The target is a ribonuclease P protein component from a Bacillota bacterium: MRKEERLTKRADFSAVYQNGKSLADRYLVLYYFPRPIEGVKVGISVSRKVAGSVGRNRLKRLVREAWRAQSHRVISGYHLIVIVRVAGRNATYAQIVRSLEKLTKKAGLFCNESIIS

The starting binder is a nanobody: EVQLVESGGGLVQAGDSLRLSCTASGRTDDIIHMAWFRQAPGKEREFVSVINIFIGRTDYADSVRGRFSISADSAKNTVYLQMNSLKPEDTAVYYCAVDSSGPRRSIRRISDVTHWGQGTQVTVSS

Predicted structure:
Amino acid sequence: MRKEERLTKRADFSAVYQNGKSLADRYLVLYYFPRPIEGVKVGISVSRKVAGSVGRNRLKRLVREAWRAQSHRVISGYHLIVIVRVAGRNATYAQIVRSLEKLTKKAGLFCNESIIS
Amino acid sequence: EVQLVESGGGLVQAGDSLRLSCTASGRTDDIIHMAWFRQAPGKEREFVSVINIFIGRTDYADSVRGRFSISADSAKNTVYLQMNSLKPEDTAVYYCAVDSSGPRRSIRRISDVTHWGQGTQVTVSS
Repeated sequence: MRKEERLTKRADFSAVYQNGKSLADRYLVLYYFPRPIEGVKVGISVSRKVAGSVGRNRLKRLVREAWRAQSHRVISGYHLIVIVRVAGRNATYAQIVRSLEKLTKKAGLFCNESIIS
Repeated sequence: EVQLVESGGGLVQAGDSLRLSCTASGRTDDIIHMAWFRQAPGKEREFVSVINIFIGRTDYADSVRGRFSISADSAKNTVYLQMNSLKPEDTAVYYCAVDSSGPRRSIRRISDVTHWGQGTQVTVSS
């Protein structure tokens, strides 16, 4: 995940949590909030309840790689936050990819998804 | 399907405390917000409190702010309402509420709710 795609500011996280919509499945929660920007910015959150420091860093890397796999398909103009749930503690890369793709599709954020909606 | 079961209601005196609980079962994977509403005799059902069970953000009706506290145990799909300094005007049936449908910002109004519990009676005598 490229540096310019990362959501880093505390105020931006707060705005997404306050004003955005959310979806969840077993492994992930996806928040999304439309913004007047080019491209997309993504924040990743893993609570201490999910894993220790090493485990949280591993899960963040899995989500970043899963995001990179789909990012070319995502419509412009959003801030996103991906939260890893407790059930996702031991998730494989394939499980994170499938979960993130499913939630992104359900949110209507893929380009050319108009035939589904 | 989602089912909600409340417990902890009862008859208490003004100034007392009660703790309500609500456990969600069934298809719970897409639940993000859990809320409490209440309905006093002859009145409309009204919002009491809501929690986002993943990030812990809470909100309260003005009438209960500072006296009631909402918390959650997401591992048990359970929400709690700690009710302190109870007053006779808190007498109502208390309902657990969730939104398990498509994307939502939170729960504040009856129209935001997709599933209700059966309710638990709280009676506060003076």

The site centres on target strand residues K21 to A24, V29, Y31 and Y32, flanked by helical Y17 and N19 and by two loop arginines, R26 and R85. All three of the nanobody's binding loops, CDR1, CDR2 and CDR3, reach it. Residues are numbered sequentially along each chain, without an antibody numbering scheme. Every structure and every shift in binding described here comes from computation, not experiment. Each variant is built on, and compared with, the best design so far, called the current lead.

Problem: What does the replacement R104Y, in the binder's CDR3, do?

Solution: It is predicted to diminish binding sharply. R104 makes two backbone hydrogen bonds to target S22, and with tyrosine the complex cannot be modelled reliably. Tyrosine has the same backbone groups, so the side chain may matter through loop shape or charge.

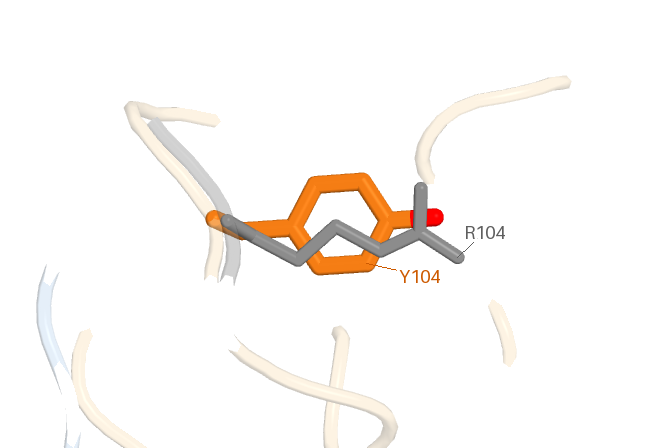
R104Y, with the old side chain gray and the new one orange; target residues, blue in these close-ups, are too distant to be drawn here. These views use one predicted model apiece and draw its polar contacts as dashes; some don't hold up in repeat predictions, and the text doesn't count them.

Problem: How does I32L, in CDR1, fare?

Solution: Predicted affinity decreases steeply. I32 rests against target S22, L23 and A24, whereas the leucine variant finds no dependable binding position. The two residues are isomers, which suggests that branching near the backbone matters here.

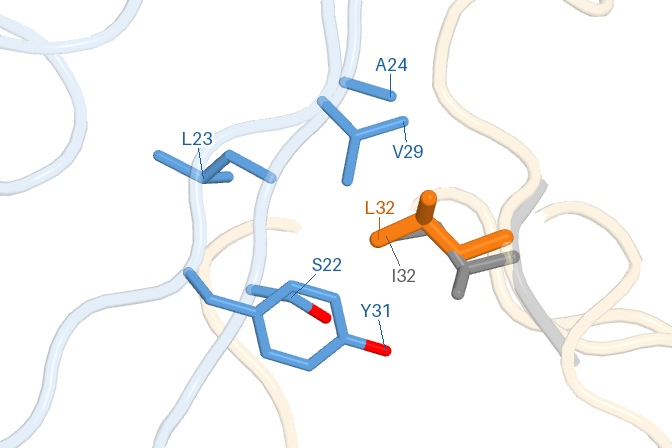
I32L beside target S22, L23, A24, V29 and Y31.

Problem: What about I32F?

Solution: This variant scores far below the current lead in predicted binding. Its placement is also uncertain, and a flat, bulky ring probably cannot reproduce isoleucine's fit against the target strand.

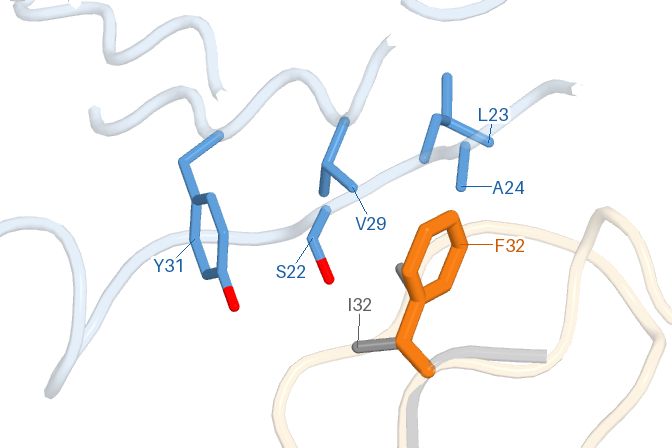
I32F, laid onto the earlier design's pose, with target S22, L23, A24, V29 and Y31.

Problem: What follows from R105P in CDR3?

Solution: Predicted affinity decreases. R105 hydrogen-bonds to the backbone of target N19 and lies against K21, while the proline variant yields no trustworthy complex. Proline cannot donate a hydrogen bond and constrains the loop, either of which could be responsible.

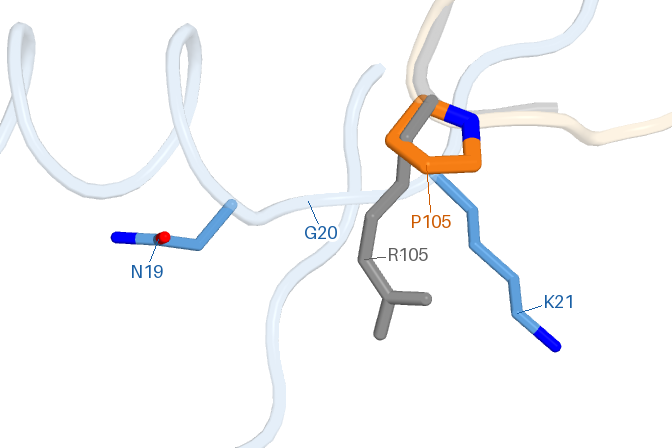
R105P near target N19, G20 and K21.

Problem: What is the effect of F54L in CDR2?

Solution: The replacement is predicted to diminish binding greatly. F54 touches target V29 and R85, but with leucine no clear binding mode emerges. Being hydrophobic is apparently not enough at this position.

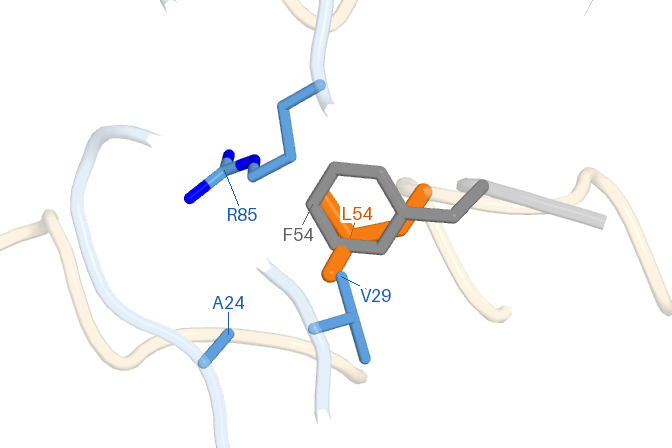
F54L with target A24, V29 and R85.

Problem: And F54I?

Solution: Predicted affinity increases greatly, and this variant becomes the current lead. I54 keeps the contact with target V29 and trades R85 for I83, giving it two aliphatic partners. Given leucine's result, isoleucine's particular shape probably suits this hydrophobic patch.

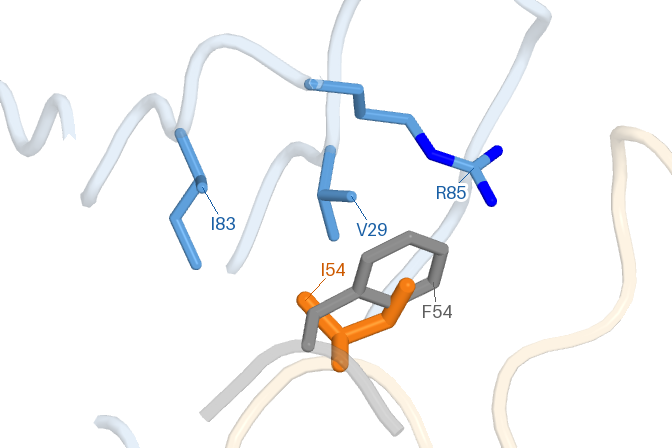
F54I among target V29, I83 and R85.

Problem: How does S106G, in CDR3, compare?

Solution: It scores below the current lead in predicted binding. Neither residue touches the target consistently, so contacts offer no explanation. Glycine may loosen the loop carrying R104 and R105.

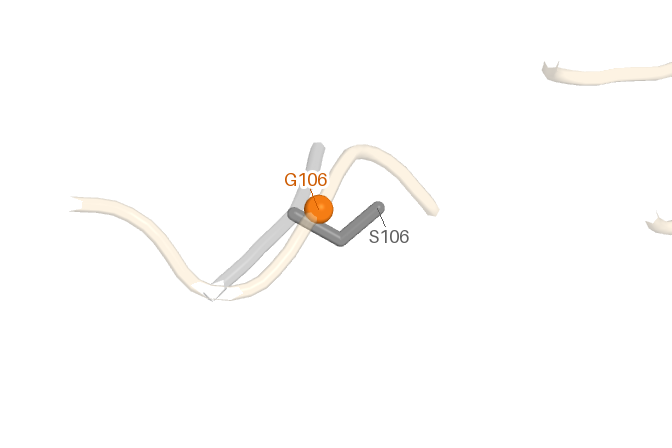
S106G, with no target residue near enough to draw.

Problem: What does D29I do in CDR1?

Solution: A large decrease in affinity is predicted. Like D29, I29 leans on target R26 and hydrogen-bonds to R85 through its backbone. With those contacts unchanged, a plausible cause is the loss of negative charge near two arginines.

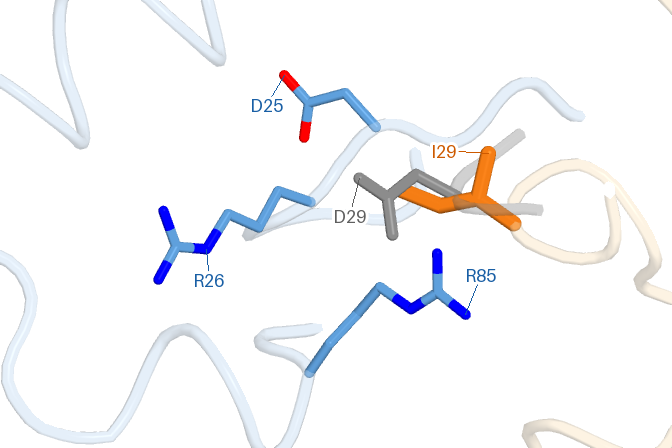
D29I with target D25, R26 and R85.

Problem: How does D29Y fare?

Solution: It is predicted to diminish binding severely. Y29 retains both arginine contacts, but binder P103 loses its contact with target Y32. The charge is again gone, and the ring may also shift how the nanobody sits.

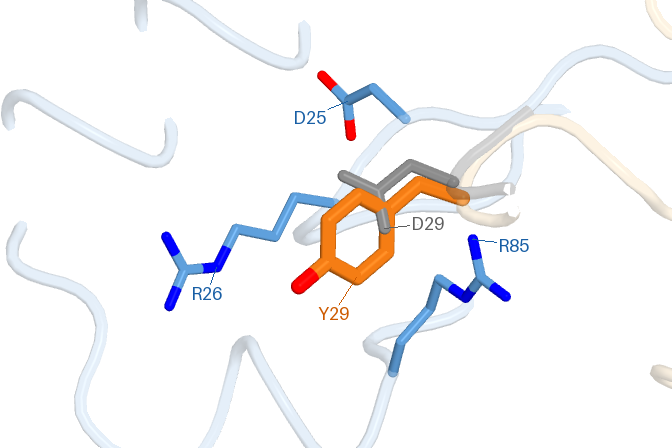
D29Y near target D25, R26 and R85.

Problem: What happens with I55E in CDR2?

Solution: Predicted affinity decreases sharply. I55 lies against target Y17, and glutamate exchanges this for a hydrogen bond to Y31. That bond probably cannot repay the lost nonpolar contact and the cost of drawing a charge out of water.

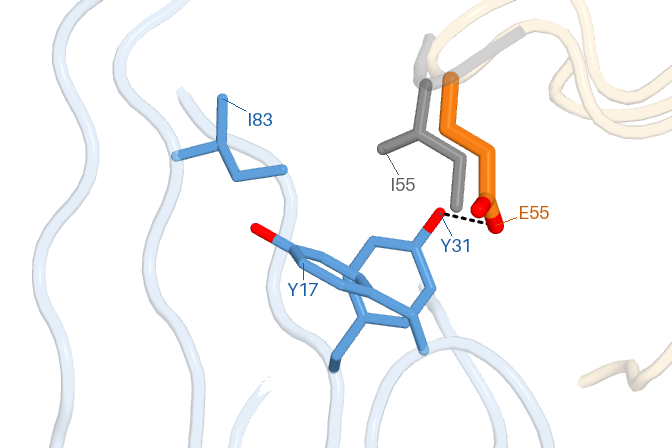
I55E with target Y17, Y31 and I83.

Problem: What does D29S bring?

Solution: The variant scores below the current lead in predicted binding. S29 keeps the backbone bond to target R85 but no longer rests on R26. Serine is polar, yet it seems to lack aspartate's reach as well as its charge.

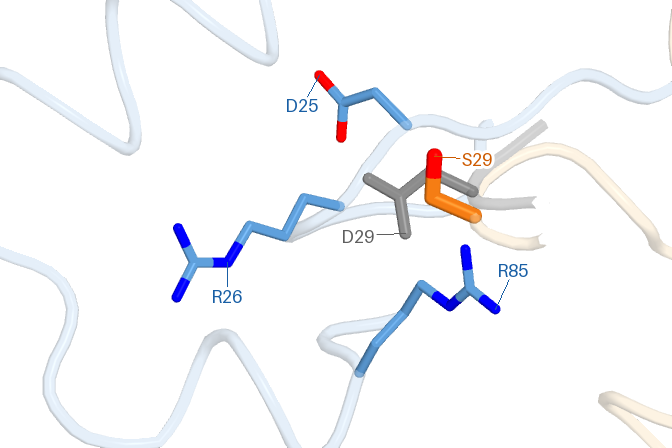
D29S beside target D25, R26 and R85.

Problem: What is the result of N52V in CDR2?

Solution: Predicted affinity decreases by a wide margin. N52 hydrogen-bonds to target Y31, which valine only grazes. Binder H33 takes up a bond to Y31, but D29 loses target R26 and P103 loses Y32. A polar side chain at 52 appears to help align the wider interface.

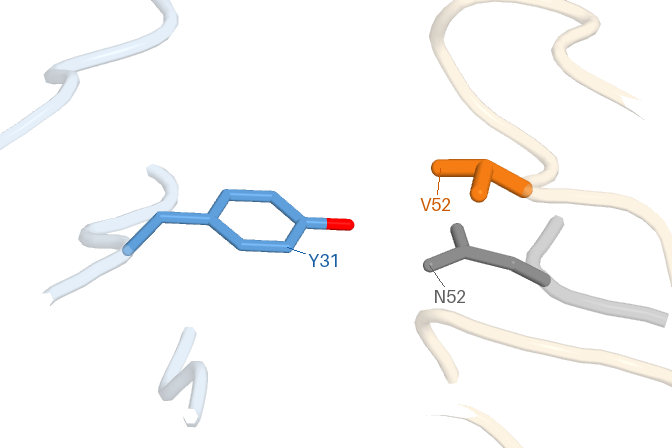
N52V next to target Y31.

Problem: How does D29H compare?

Solution: It is predicted to diminish binding. H29 preserves the contact with target R26 and the backbone bond to R85. All four replacements here remove the negative charge and lose ground, which supports an electrostatic role for aspartate.

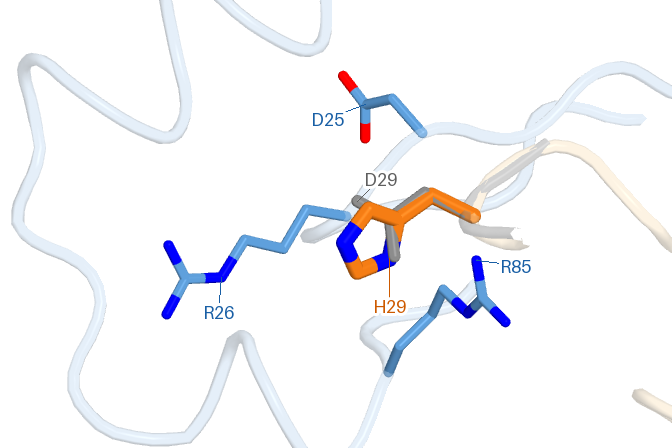
D29H alongside target D25, R26 and R85.

Problem: What does D30S do in CDR1?

Solution: It is predicted to boost binding and joins F54I in the current lead. Both aspartate and serine merely brush target A24, but binder D29 gains a contact with target D25. Removing a negative charge near that acidic residue may let the loop settle closer.

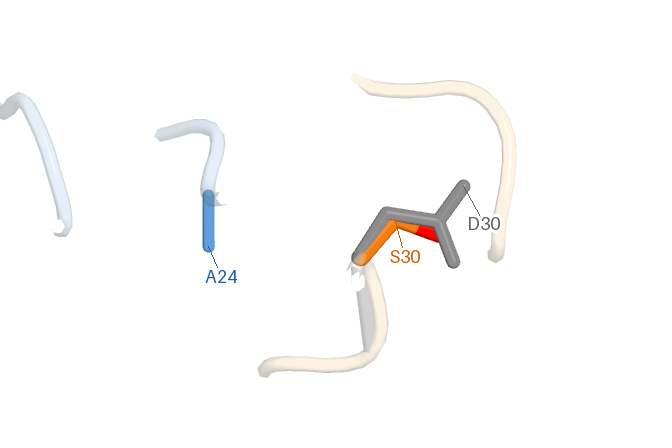
D30S near target A24.

Problem: What follows from R104D in CDR3?

Solution: This variant scores far below the current lead in predicted binding. Both hydrogen bonds to target S22 disappear, leaving only glancing contact with G20, K21 and S22. As with tyrosine, the result suggests that arginine helps hold the backbone in place for pairing.

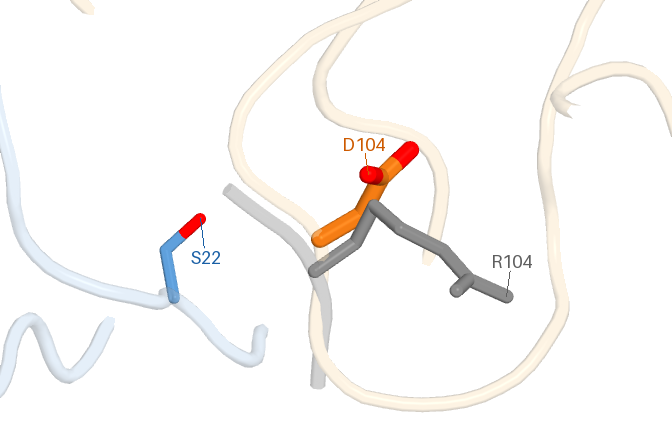
R104D beside target S22.

Problem: How does G102K, in CDR3, fare?

Solution: Predicted affinity decreases. G102 just skims target K106, whereas lysine skims S22 and L23. Binder R57 gains a contact with target Q18, but P103 loses Y32 and R104 loses one bond to S22. Adding a side chain may distort this stretch of the loop.

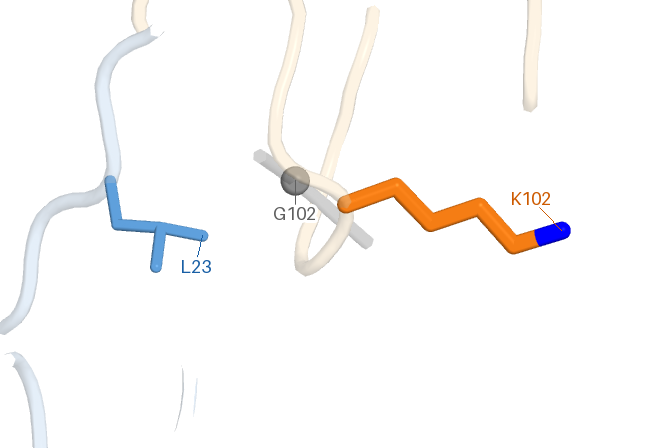
G102K with target L23.

Problem: And G102Y?

Solution: It is predicted to diminish binding. Tyrosine exchanges the faint contact with target K106 for an equally faint one with L23, which explains little. Since lysine also loses ground, the loop may need glycine's small size or backbone freedom.

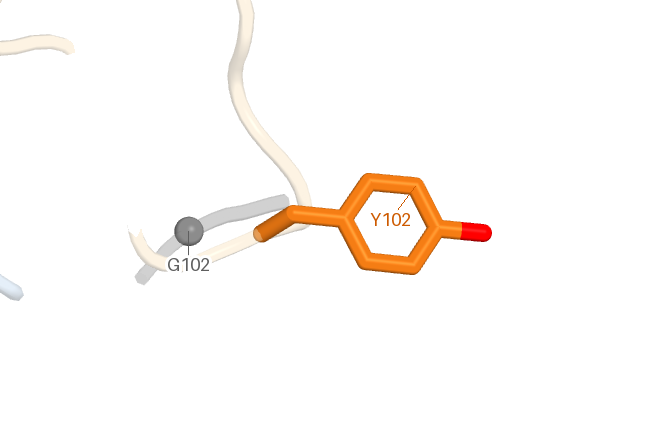
G102Y, with no target residue close enough to show.

Problem: What is the effect of N52D in CDR2?

Solution: Predicted affinity increases, and the replacement is kept. D52 preserves the hydrogen bond to target Y31, while binder I32 gains a contact with V29 and binder R57 picks up Y17 and Q18. Aspartate is about the size of asparagine, and its carboxylate may accept the tyrosine's hydrogen bond more strongly.

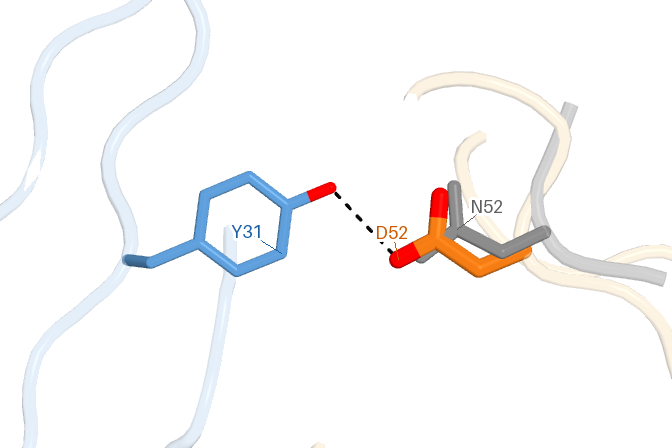
N52D next to target Y31.

The best design overall carries F54I, D30S and N52D. It scores far above the starting nanobody in predicted binding, and its interface is modelled with confidence.

Its sequence is: EVQLVESGGGLVQAGDSLRLSCTASGRTDSIIHMAWFRQAPGKEREFVSVIDIIIGRTDYADSVRGRFSISADSAKNTVYLQMNSLKPEDTAVYYCAVDSSGPRRSIRRISDVTHWGQGTQVTVSS

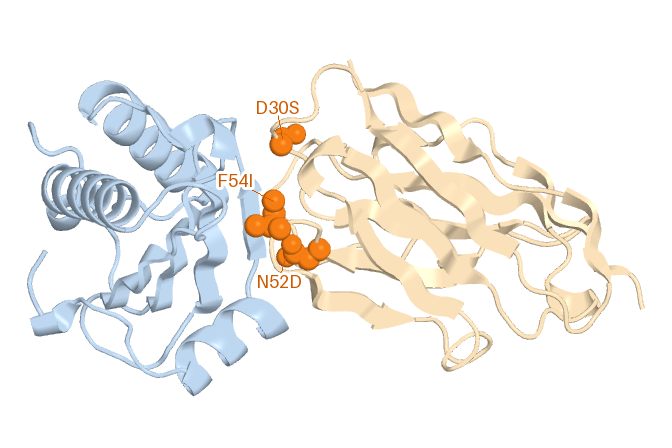
The whole final complex, with the target pale blue, the binder pale orange and side chains that differ from the start as orange spheres.

Against this target, the predictions favor a hydrophobic centre built from isoleucines: binder I32 on target S22 to A24 and V29, I54 on V29 and I83, and I55 on Y17 and Y31. Shape counts, since leucine and phenylalanine both do worse at 32 and 54, and glutamate is best avoided at 55.

Around that centre, they favor a short hydrogen-bond acceptor at binder position 52 for target Y31, with aspartate ahead of asparagine and valine far behind. Aspartate is also preferred at 29, by target R26 and R85, although serine is preferred to it at neighbouring 30. Binder R57 adds contacts with target Y17 and Q18, but was never varied.

In CDR3, the predictions favor leaving G102 to S106 intact, with P103 on target L23 and Y32, R104 pairing with S22, and R105 bonding to the backbone of N19. The changes to avoid there are large side chains at 102, loss of either arginine, and glycine at 106.